# Side-chain edits at a nanobody interface with a RelE/StbE toxin

The target, a RelE/StbE replicon stabilization toxin: MRHSFEVSKSLEKEMEKLQKKNKRRFEALLSKMGEILDNPYHFKPLRHDMKGLRRVHIDKSFVLVFEIVEAENKVIFWDIAHHDDIYK

The starting binder, a nanobody of 121 residues: EVQLVESGGGLVQPGGSLTLSCAASGFTFYLFDMAWYRQAPGKKRELVAGISTGGSTKYMDSVKGRFTISRDNAKNSVYLQMNSLRAEDTAVYYCARTLWGSSGRVLFGHWGQGTLVTVSS

Structure prediction before any mutation:
């Protein structure tokens, strides 16, 4: 079964910035979002403990945060973060 | 709120042409890939054509060479030019906000209400 998607306003603002300043990362983000929608459960959580939130790398430096809302067959793309935030 | 409104469907004879239009609102249009899907009675909804944010296109095999997808980011619109129409093209056509996968696949997103295309003599 296919999922619909929503993008948070925060992520949409980041996407606007990436489209202007780092087109390669923007394209990696879109590609990863598409992979997630094709098979949302393929991408296991990188870290457990965030109320159904999942994290996957879009490239070496950045991680995409998303959620699967099973009751609605929907994926919510919440945010991107630098992987170094793990060490801060 | 995301809204997609299709128009341009109708009755056409085999070999004829139609142009479908999709007006988008409620999101930052240029950031997203767009697609046309179709669904014939009793069949699953299937991808017809997709267009990326950068203008790259993909078509299902049976429509390649006959259909052309395009977008106009200034008008927040997507188009499907359908030429050399066949009876098998009869379906409800849906505009979708979508996302390419890493393999260039076009995936489901938000849907419009659809526009009916009937190809009959």
């Amino acid at each position: 079964m296919r999922h619909s998607f929503e993008v948070s306003k925060s992520l949409e603002k980041e996407m606007e910035k990436l489209q202007k300043k780092n087109k390669r990362r923007f394209e990696a983000l879109l590609s990863k979002m598409g992979e997630i929608l094709d098979n949302p459960y393929h991408f296991k959580p990188l870290r457990h403990d965030m109320k159904g939130l999942r994290r996957v790398h879009i490239d070496k430096s950045f991680v995409l945060v998303f959620e699967i809302v099973e009751a609605e067959n929907k994926v919510i793309f919440w945010d991107i973060a630098h992987h170094d935030d793990i060490y801060k | 709120e995301v809204q997609l409104v299709e128009s341009g469907g109708g009755l056409v004879q085999p070999g004829g042409s139609l142009t479908l239009s999709c007006a988008a609102s409620g999101f930052t249009f240029y950031l997203f890939d767009m697609a046309w899907y179709r669904q014939a009675p009793g069949k699953k909804r299937e991808l017809v054509a997709g267009i990326s944010t950068g203008g790259s296109t993909k078509y299902m095999d049976s429509v390649k060479g006959r259909f052309t997808i395009s977008r106009d980011n200034a008008k927040n619109s997507v188009y499907l030019q359908m030429n050399s129409l066949r009876a098998e093209d009869t379906a409800v056509y849906y505009c979708a906000r979508t996302l390419w996968g890493s393999s260039g696949r076009v995936l489901f997103g938000h849907w419009g209400q659809g526009t009916l295309v009937t190809v009959s003599s």

## The site

Positions count from 1 along these sequences, not by Kabat or IMGT. The site spans two helical stretches of the target and the strand beside them. The target's Phe5, Val7, Met15, Phe26, Leu30, Met33 and Leu37 offer a hydrophobic surface, bordered by its acidic Glu12, Glu16, Glu35 and Asp38 and its basic Arg2.

The starting binder meets this surface with two loops. In CDR1, Leu31 and Phe32 pack around target Met15, Tyr30 rests on target Gln19, and Thr28 hydrogen-bonds to target Glu12. In CDR3, Leu99 lies against target Phe5, Met33 and Leu37, while Arg97, Ser102, Arg105, Leu107 and Phe108 make the surrounding contacts.

All structures here are predicted, and designs are ranked by a computational score, not by experiment. Each variant is made from the best design so far and compared with it. In close-ups, the old side chain is gray, the new one orange and the target's residues blue.

## L31Y

Replacing the binder's Leu31 with tyrosine ranked about the same, so the starting design stayed in front. Leucine packed against target Met15, Glu16, Gln19 and Phe26. The variant adopts a different pose, in which Tyr31 packs on target Gly34, Glu35 and Asp38 and makes a backbone hydrogen bond to target Arg2. The similar rank therefore describes another arrangement of the complex, and does not show that tyrosine fits where leucine sat.

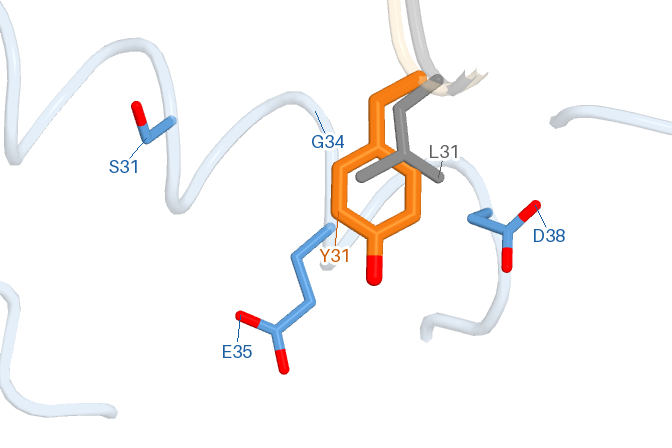
L31Y, with the old binder laid onto the new pose and target Ser31, Gly34, Glu35 and Asp38 drawn. These views use one predicted model apiece and draw its polar contacts as dashes; the text follows the consensus of the predictions, so the two can differ.

## T28N, W100Y and H110Y

These three edits together ranked far worse and gave no confident pose. The binder's Thr28 had hydrogen-bonded to target Glu12, whereas Trp100 barely touched target Gly34 and His110 had no steady contact. Asparagine can also donate hydrogen bonds, but with a different reach and geometry from threonine. Disturbing that bond is a plausible cause, although either aromatic substitution might instead have altered CDR3.

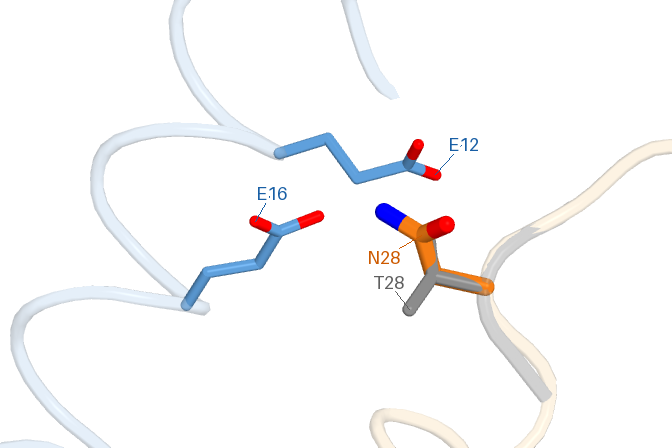
T28N, with the variant laid onto the earlier design's pose and target Glu12 and Glu16 drawn.

## F108V

Valine in place of the binder's Phe108 ranked better and became the running best. The phenyl ring had packed on target Arg2, while the smaller valine only grazes target His3, Ser4 and Phe5. Elsewhere, binder Gly26 gained a backbone hydrogen bond to target Lys9, and binder Arg97 lost its bond to the backbone of target Phe5. Since valine itself contributes little contact, the improvement may come from removing bulk and letting the binder settle slightly differently.

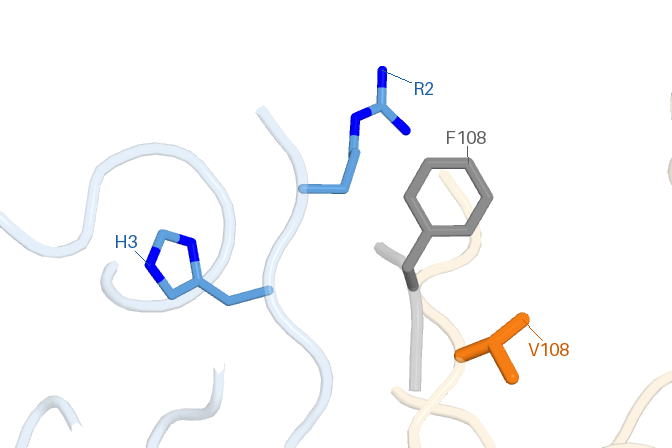
F108V, shown with target Arg2 and His3.

## G26Y, G101T and V108W

This combination ranked far worse, with no confident pose. The binder's Gly26 had made the backbone bond to target Lys9, Gly101 barely touched target Gly34 and Asp38, and Val108 lay lightly against the target's strand. All three replacements add bulk. Glycine also permits backbone angles that other residues resist, so the loops could have been strained as well as crowded. No single edit can be blamed.

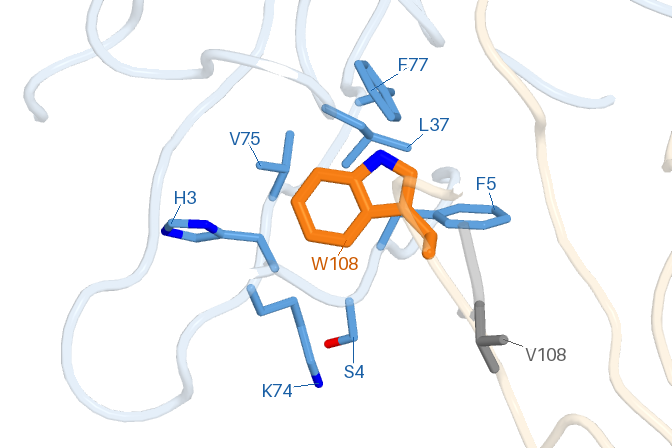
V108W, with the variant laid onto the earlier design's pose and target His3, Ser4, Phe5, Leu37, Lys74, Val75 and Phe77 drawn.

## G26E, F32P and T98D

These edits ranked far worse and left no confident pose. The binder's Phe32 had packed on target Phe5, Val7, Glu12 and Met15. Proline removes that aromatic surface and constrains the backbone. Meanwhile, Asp98 introduces a charge where binder Thr98 had grazed the hydrophobic target Phe5, and Glu26 replaces the flexible glycine that bonded to target Lys9. Any of these could have contributed.

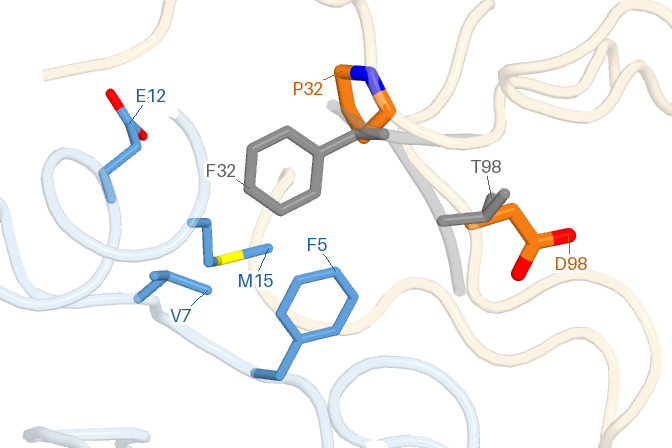
F32P and T98D, with the variant laid onto the earlier design's pose and target Phe5, Val7, Glu12 and Met15 drawn.

## Y30S, F32L and T98V

This variant ranked far worse, again without a confident pose. It removes two aromatic rings from CDR1: Tyr30, which packed on target Gln19, and Phe32, which covered the patch around target Val7 and Met15. It also swaps the hydroxyl of binder Thr98 for a methyl group. Reduced CDR1 packing is a reasonable explanation, but this trial cannot separate the three effects.

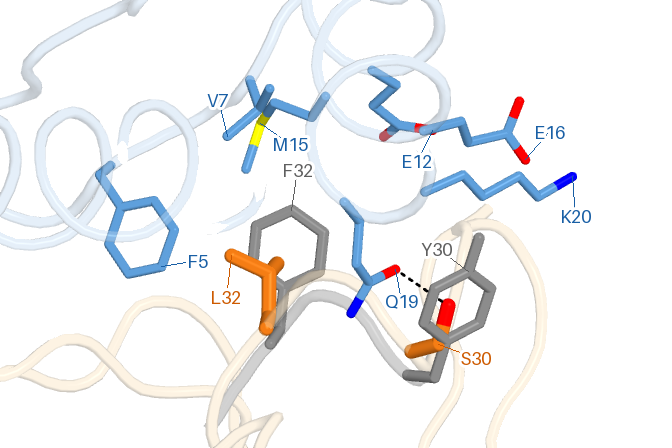
F32L and Y30S, shown with target Phe5, Val7, Glu12, Met15, Glu16, Gln19 and Lys20.

## L99I

Isoleucine at binder position 99 ranked about the same and did not displace the running best. Like leucine, it packs on target Phe5, Met33 and Leu37. The two residues have the same size and similar hydrophobicity, differing in where the side chain branches. This part of the target appears to accept either shape.

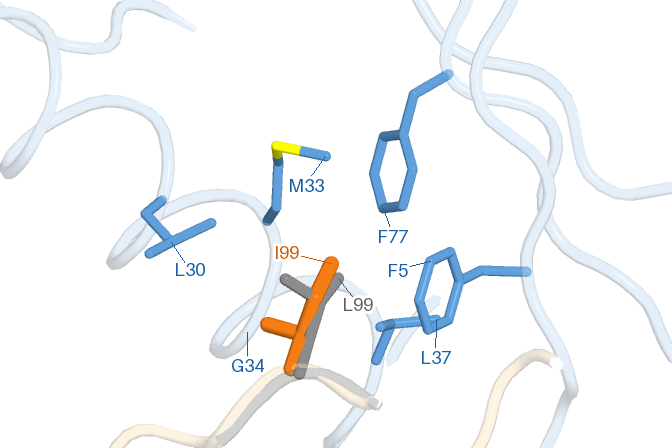
L99I, shown with target Phe5, Leu30, Met33, Gly34, Leu37 and Phe77.

## Y30R, W100M and V108F

This set ranked worse, despite adding polar contacts. Where binder Tyr30 had packed on target Gln19, Arg30 hydrogen-bonds to that residue and forms a salt bridge with target Glu16, but also comes close to the like charge of target Lys20. Met100 makes no steady contact, and the restored Phe108 packs on target Arg2 again.

Binder Arg97 and His110 gained hydrogen bonds to the backbone of target Phe5, and His110 also packs on that residue. Binder Gly26 and Thr28 lost their backbone bonds to target Lys9 and Glu12. Much of this reverses the shift seen with F108V, so the returning phenylalanine may account for part of the drop, though the other edits could matter too.

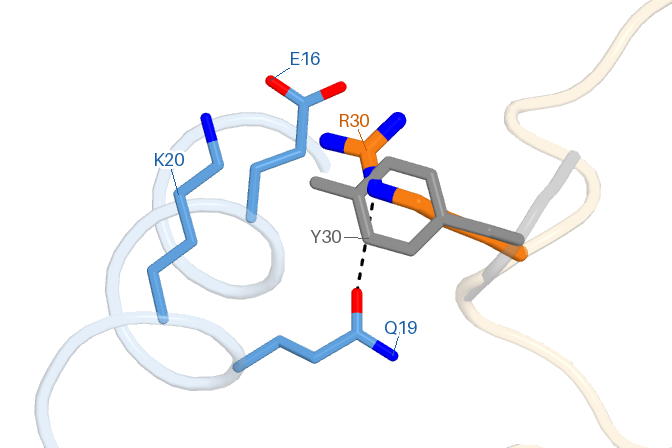
Y30R, shown with target Glu16, Gln19 and Lys20.

## R105E

Reversing the charge at binder position 105 ranked about the same, leaving the running best unchanged. Arginine formed a salt bridge with target Asp38 while packing against the similarly charged target Arg2. Glutamate does the opposite, pairing with Arg2 and lying near Asp38. Binder Gly26 also lost its backbone bond to target Lys9. Between two opposite target charges, either choice brings an attraction and a repulsion, which may explain the tie.

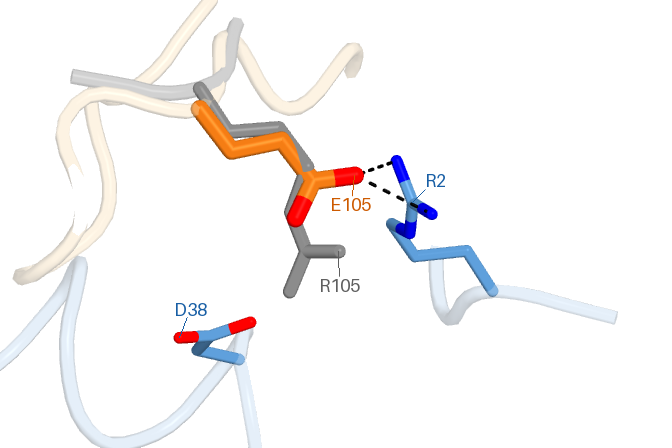
R105E, shown with target Arg2 and Asp38.

## L31F

Phenylalanine in place of the binder's Leu31 ranked far worse and gave no confident pose. Leucine had fitted among target Met15, Glu16, Gln19 and Phe26. Phenylalanine is also hydrophobic, but its ring is larger and rigid. Tyrosine at this position had produced a different pose, so both results suggest that this space does not readily take an aromatic ring.

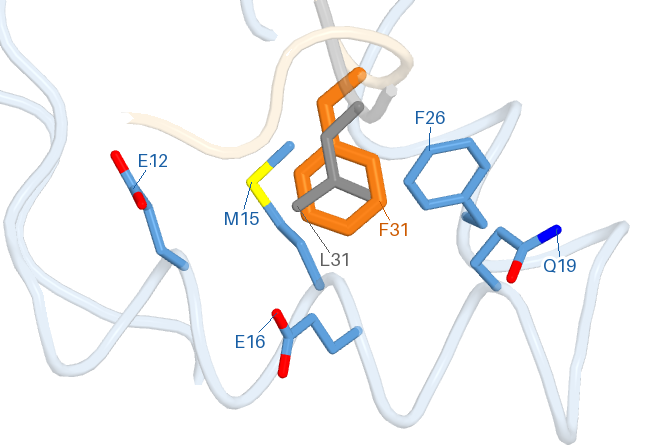
L31F, shown with target Glu12, Met15, Glu16, Gln19 and Phe26.

## L99V

Shortening the binder's Leu99 to valine ranked far worse. Valine still packs on target Phe5 and Met33, but no longer reaches target Leu37. Isoleucine, which branches at the same carbon as valine, kept that contact and held its rank. The comparison points to side-chain length as the likely requirement, with one missing carbon enough to leave the patch underfilled.

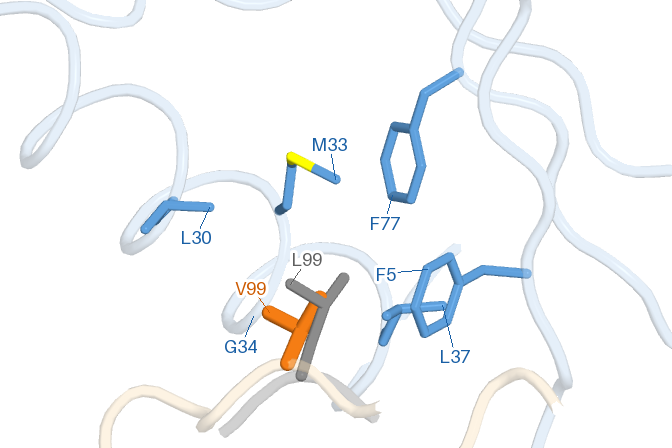
L99V, shown with target Phe5, Leu30, Met33, Gly34, Leu37 and Phe77.

## Y30R, L31W and L99R

This variant ranked far worse and had no confident pose. Besides replacing the binder's Tyr30, which rested on target Gln19, it changes both central leucines. Trp31 brings a still larger ring to the position where phenylalanine ranked poorly. Arg99 puts a charge where leucine had met target Phe5, Met33 and Leu37, none of which can compensate it. Both are plausible liabilities, though neither is isolated here.

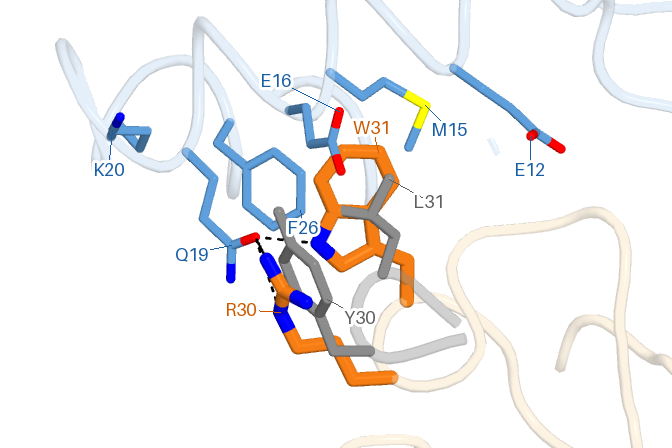
L31W and Y30R, shown with target Glu12, Met15, Glu16, Gln19, Lys20 and Phe26.

## T98S

Serine in place of the binder's Thr98 ranked worse. Both residues barely touch target Phe5, and binder Ser102 gained packing on target Glu35, so the contacts do not explain the decline. Threonine's extra methyl group might help support the shape of CDR3.

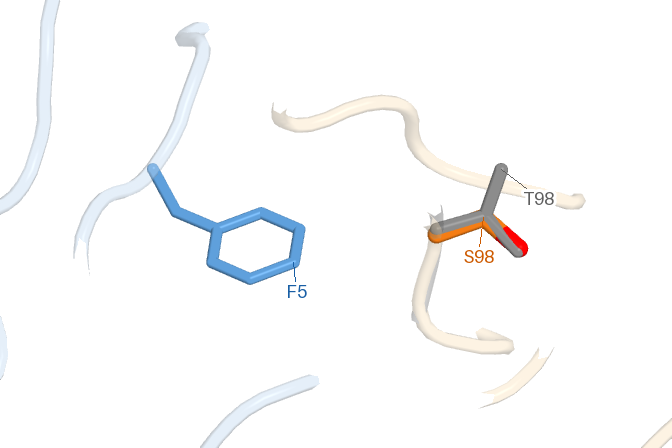
T98S, shown with target Phe5.

## S102P

Proline at binder position 102 ranked better and became the running best. Serine had hydrogen-bonded to target Asp38 through both its backbone and its side chain. Proline can donate neither bond, and instead packs on target Glu35 and Asp38. Binder Leu99 also gained contact with target Phe77. Proline's ring restricts the backbone and may hold CDR3 in a shape that suits the helix, outweighing the loss of the hydrogen bonds.

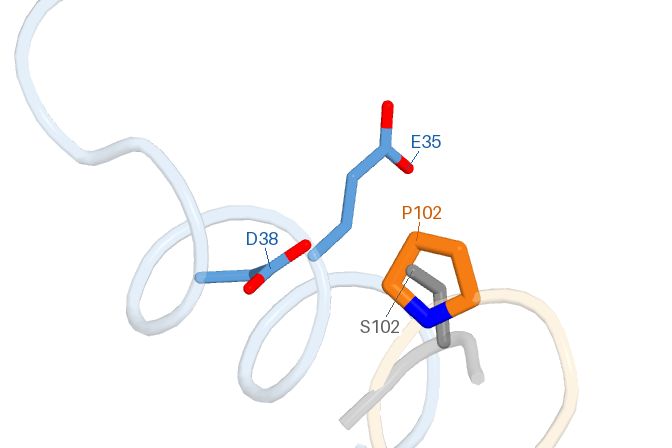
S102P, shown with target Glu35 and Asp38.

## T28H

Histidine in place of the binder's Thr28 ranked far worse. Threonine made both backbone and side-chain hydrogen bonds to target Glu12 and packed on target Glu16. Histidine keeps the backbone bond and packs on Glu12, but loses the side-chain bond and the Glu16 contact. A new hydrogen bond from binder His110 to target Glu6 evidently did not compensate. A small hydroxyl-bearing residue seems to suit this acidic spot, in keeping with the poor rank of the combination containing T28N.

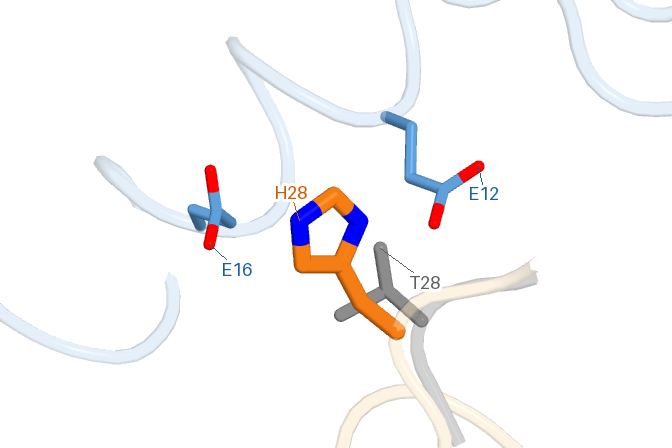
T28H, shown with target Glu12 and Glu16.

## G101S

Serine at binder position 101 ranked about the same, so the running best was kept. Glycine barely touched target Gly34 and Glu35, whereas serine packs on target Gly34 and Asp38. A glycine in a helix leaves room for a small side chain to approach. However, the neighboring binder Pro102 lost its packing on Asp38, so the edit may simply have redistributed contact along the loop.

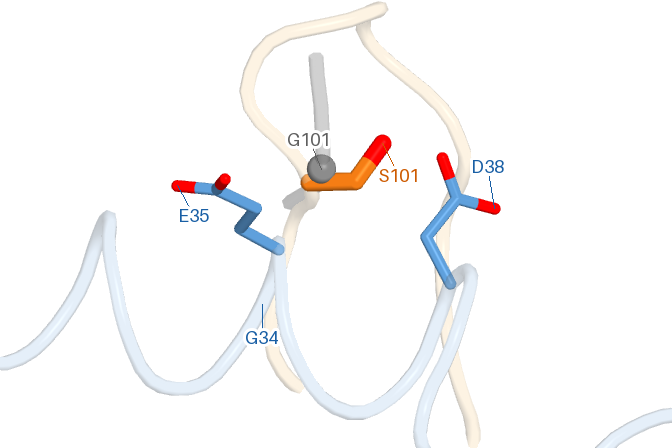
G101S, shown with target Gly34, Glu35 and Asp38.

## F32L

Leucine in place of the binder's Phe32 ranked far worse. The ring had spanned target Phe5, Val7 and Met15, while leucine reaches only Phe5. Hydrophobic character alone is apparently insufficient, and the breadth of the ring probably matters. This also makes the loss of Phe32 a likely contributor in the two earlier combinations that replaced it. Adjacent binder positions thus have contrasting preferences, with leucine suiting 31 and phenylalanine suiting 32.

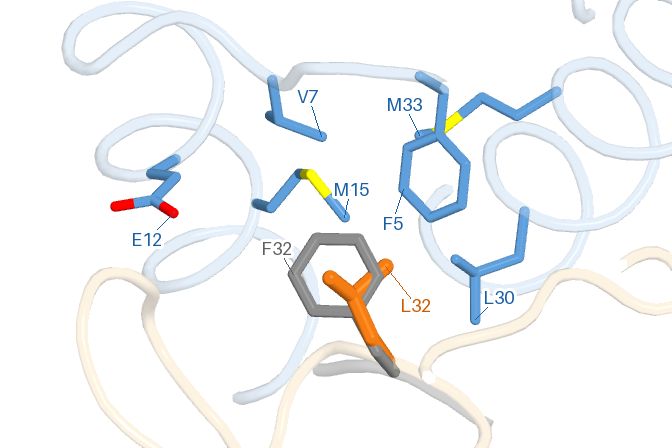
F32L, shown with target Phe5, Val7, Glu12, Met15, Leu30 and Met33.

## L99I, G101S and R105A

Together these edits ranked better and became the running best. The binder's Ile99 retains packing on target Phe5, Leu30, Met33 and Leu37, though not on Gly34 or Phe77. Ser101 packs on target Gly34 and Asp38, where glycine had made only slight contact. Ala105 gives up the salt bridge to target Asp38 and barely touches that residue or target Arg2.

Elsewhere, binder Thr28 gained packing on target Glu12 and a hydrogen bond to target Glu16. Binder Pro102 gained packing on target Ser31, while both it and Leu107 lost their packing on target Asp38. L99I and G101S had each been neutral alone, which makes it tempting to credit the removal of a charge between target Arg2 and Asp38. However, R105A was never tried alone, and the gain may depend on the combination.

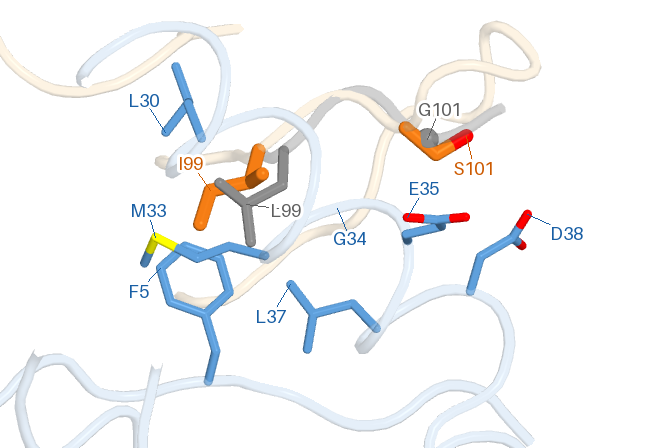
L99I and G101S, shown with target Phe5, Leu30, Met33, Gly34, Glu35, Leu37 and Asp38.

## The final design

The best design overall carries L99I, G101S, S102P, R105A and F108V, all in CDR3. It ranked far better than the start, and its predicted interface is confident.

Its sequence is: EVQLVESGGGLVQPGGSLTLSCAASGFTFYLFDMAWYRQAPGKKRELVAGISTGGSTKYMDSVKGRFTISRDNAKNSVYLQMNSLRAEDTAVYYCARTIWSPSGAVLVGHWGQGTLVTVSS

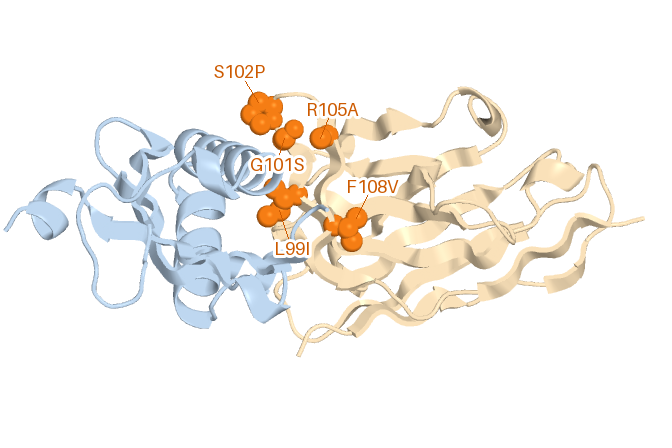
The whole final complex, with the target in pale blue, the binder in pale orange and the side chains that differ from the start as orange spheres.

## What this target wants from a binder

The predictions favor closely fitted hydrophobic side chains at three binder positions. Position 31 suits leucine, against target Met15 and Phe26. Position 32 suits phenylalanine, across target Phe5, Val7 and Met15. Position 99 suits leucine or isoleucine, long enough to reach target Leu37. Beside this core, they favor threonine at 28, whose hydroxyl can engage the acidic target Glu12 and Glu16, and threonine over serine at 98.

Around the rim, the predictions favor compact residues: proline at binder position 102 against the helix, valine over phenylalanine at 108 and, in the best combination, serine at 101 and alanine at 105. In that design, binder Tyr30, Arg97 and Leu107 add packing, while Ser103 and His110 hydrogen-bond to target Asp38 and Glu6, respectively.

The changes to avoid are aromatic rings at binder position 31, smaller side chains at 32 or 99, histidine at 28 and, probably, charge against the hydrophobic patch. Salt bridges at the rim brought no clear advantage where a like charge lay nearby, and the rankings appear to depend more on size and shape.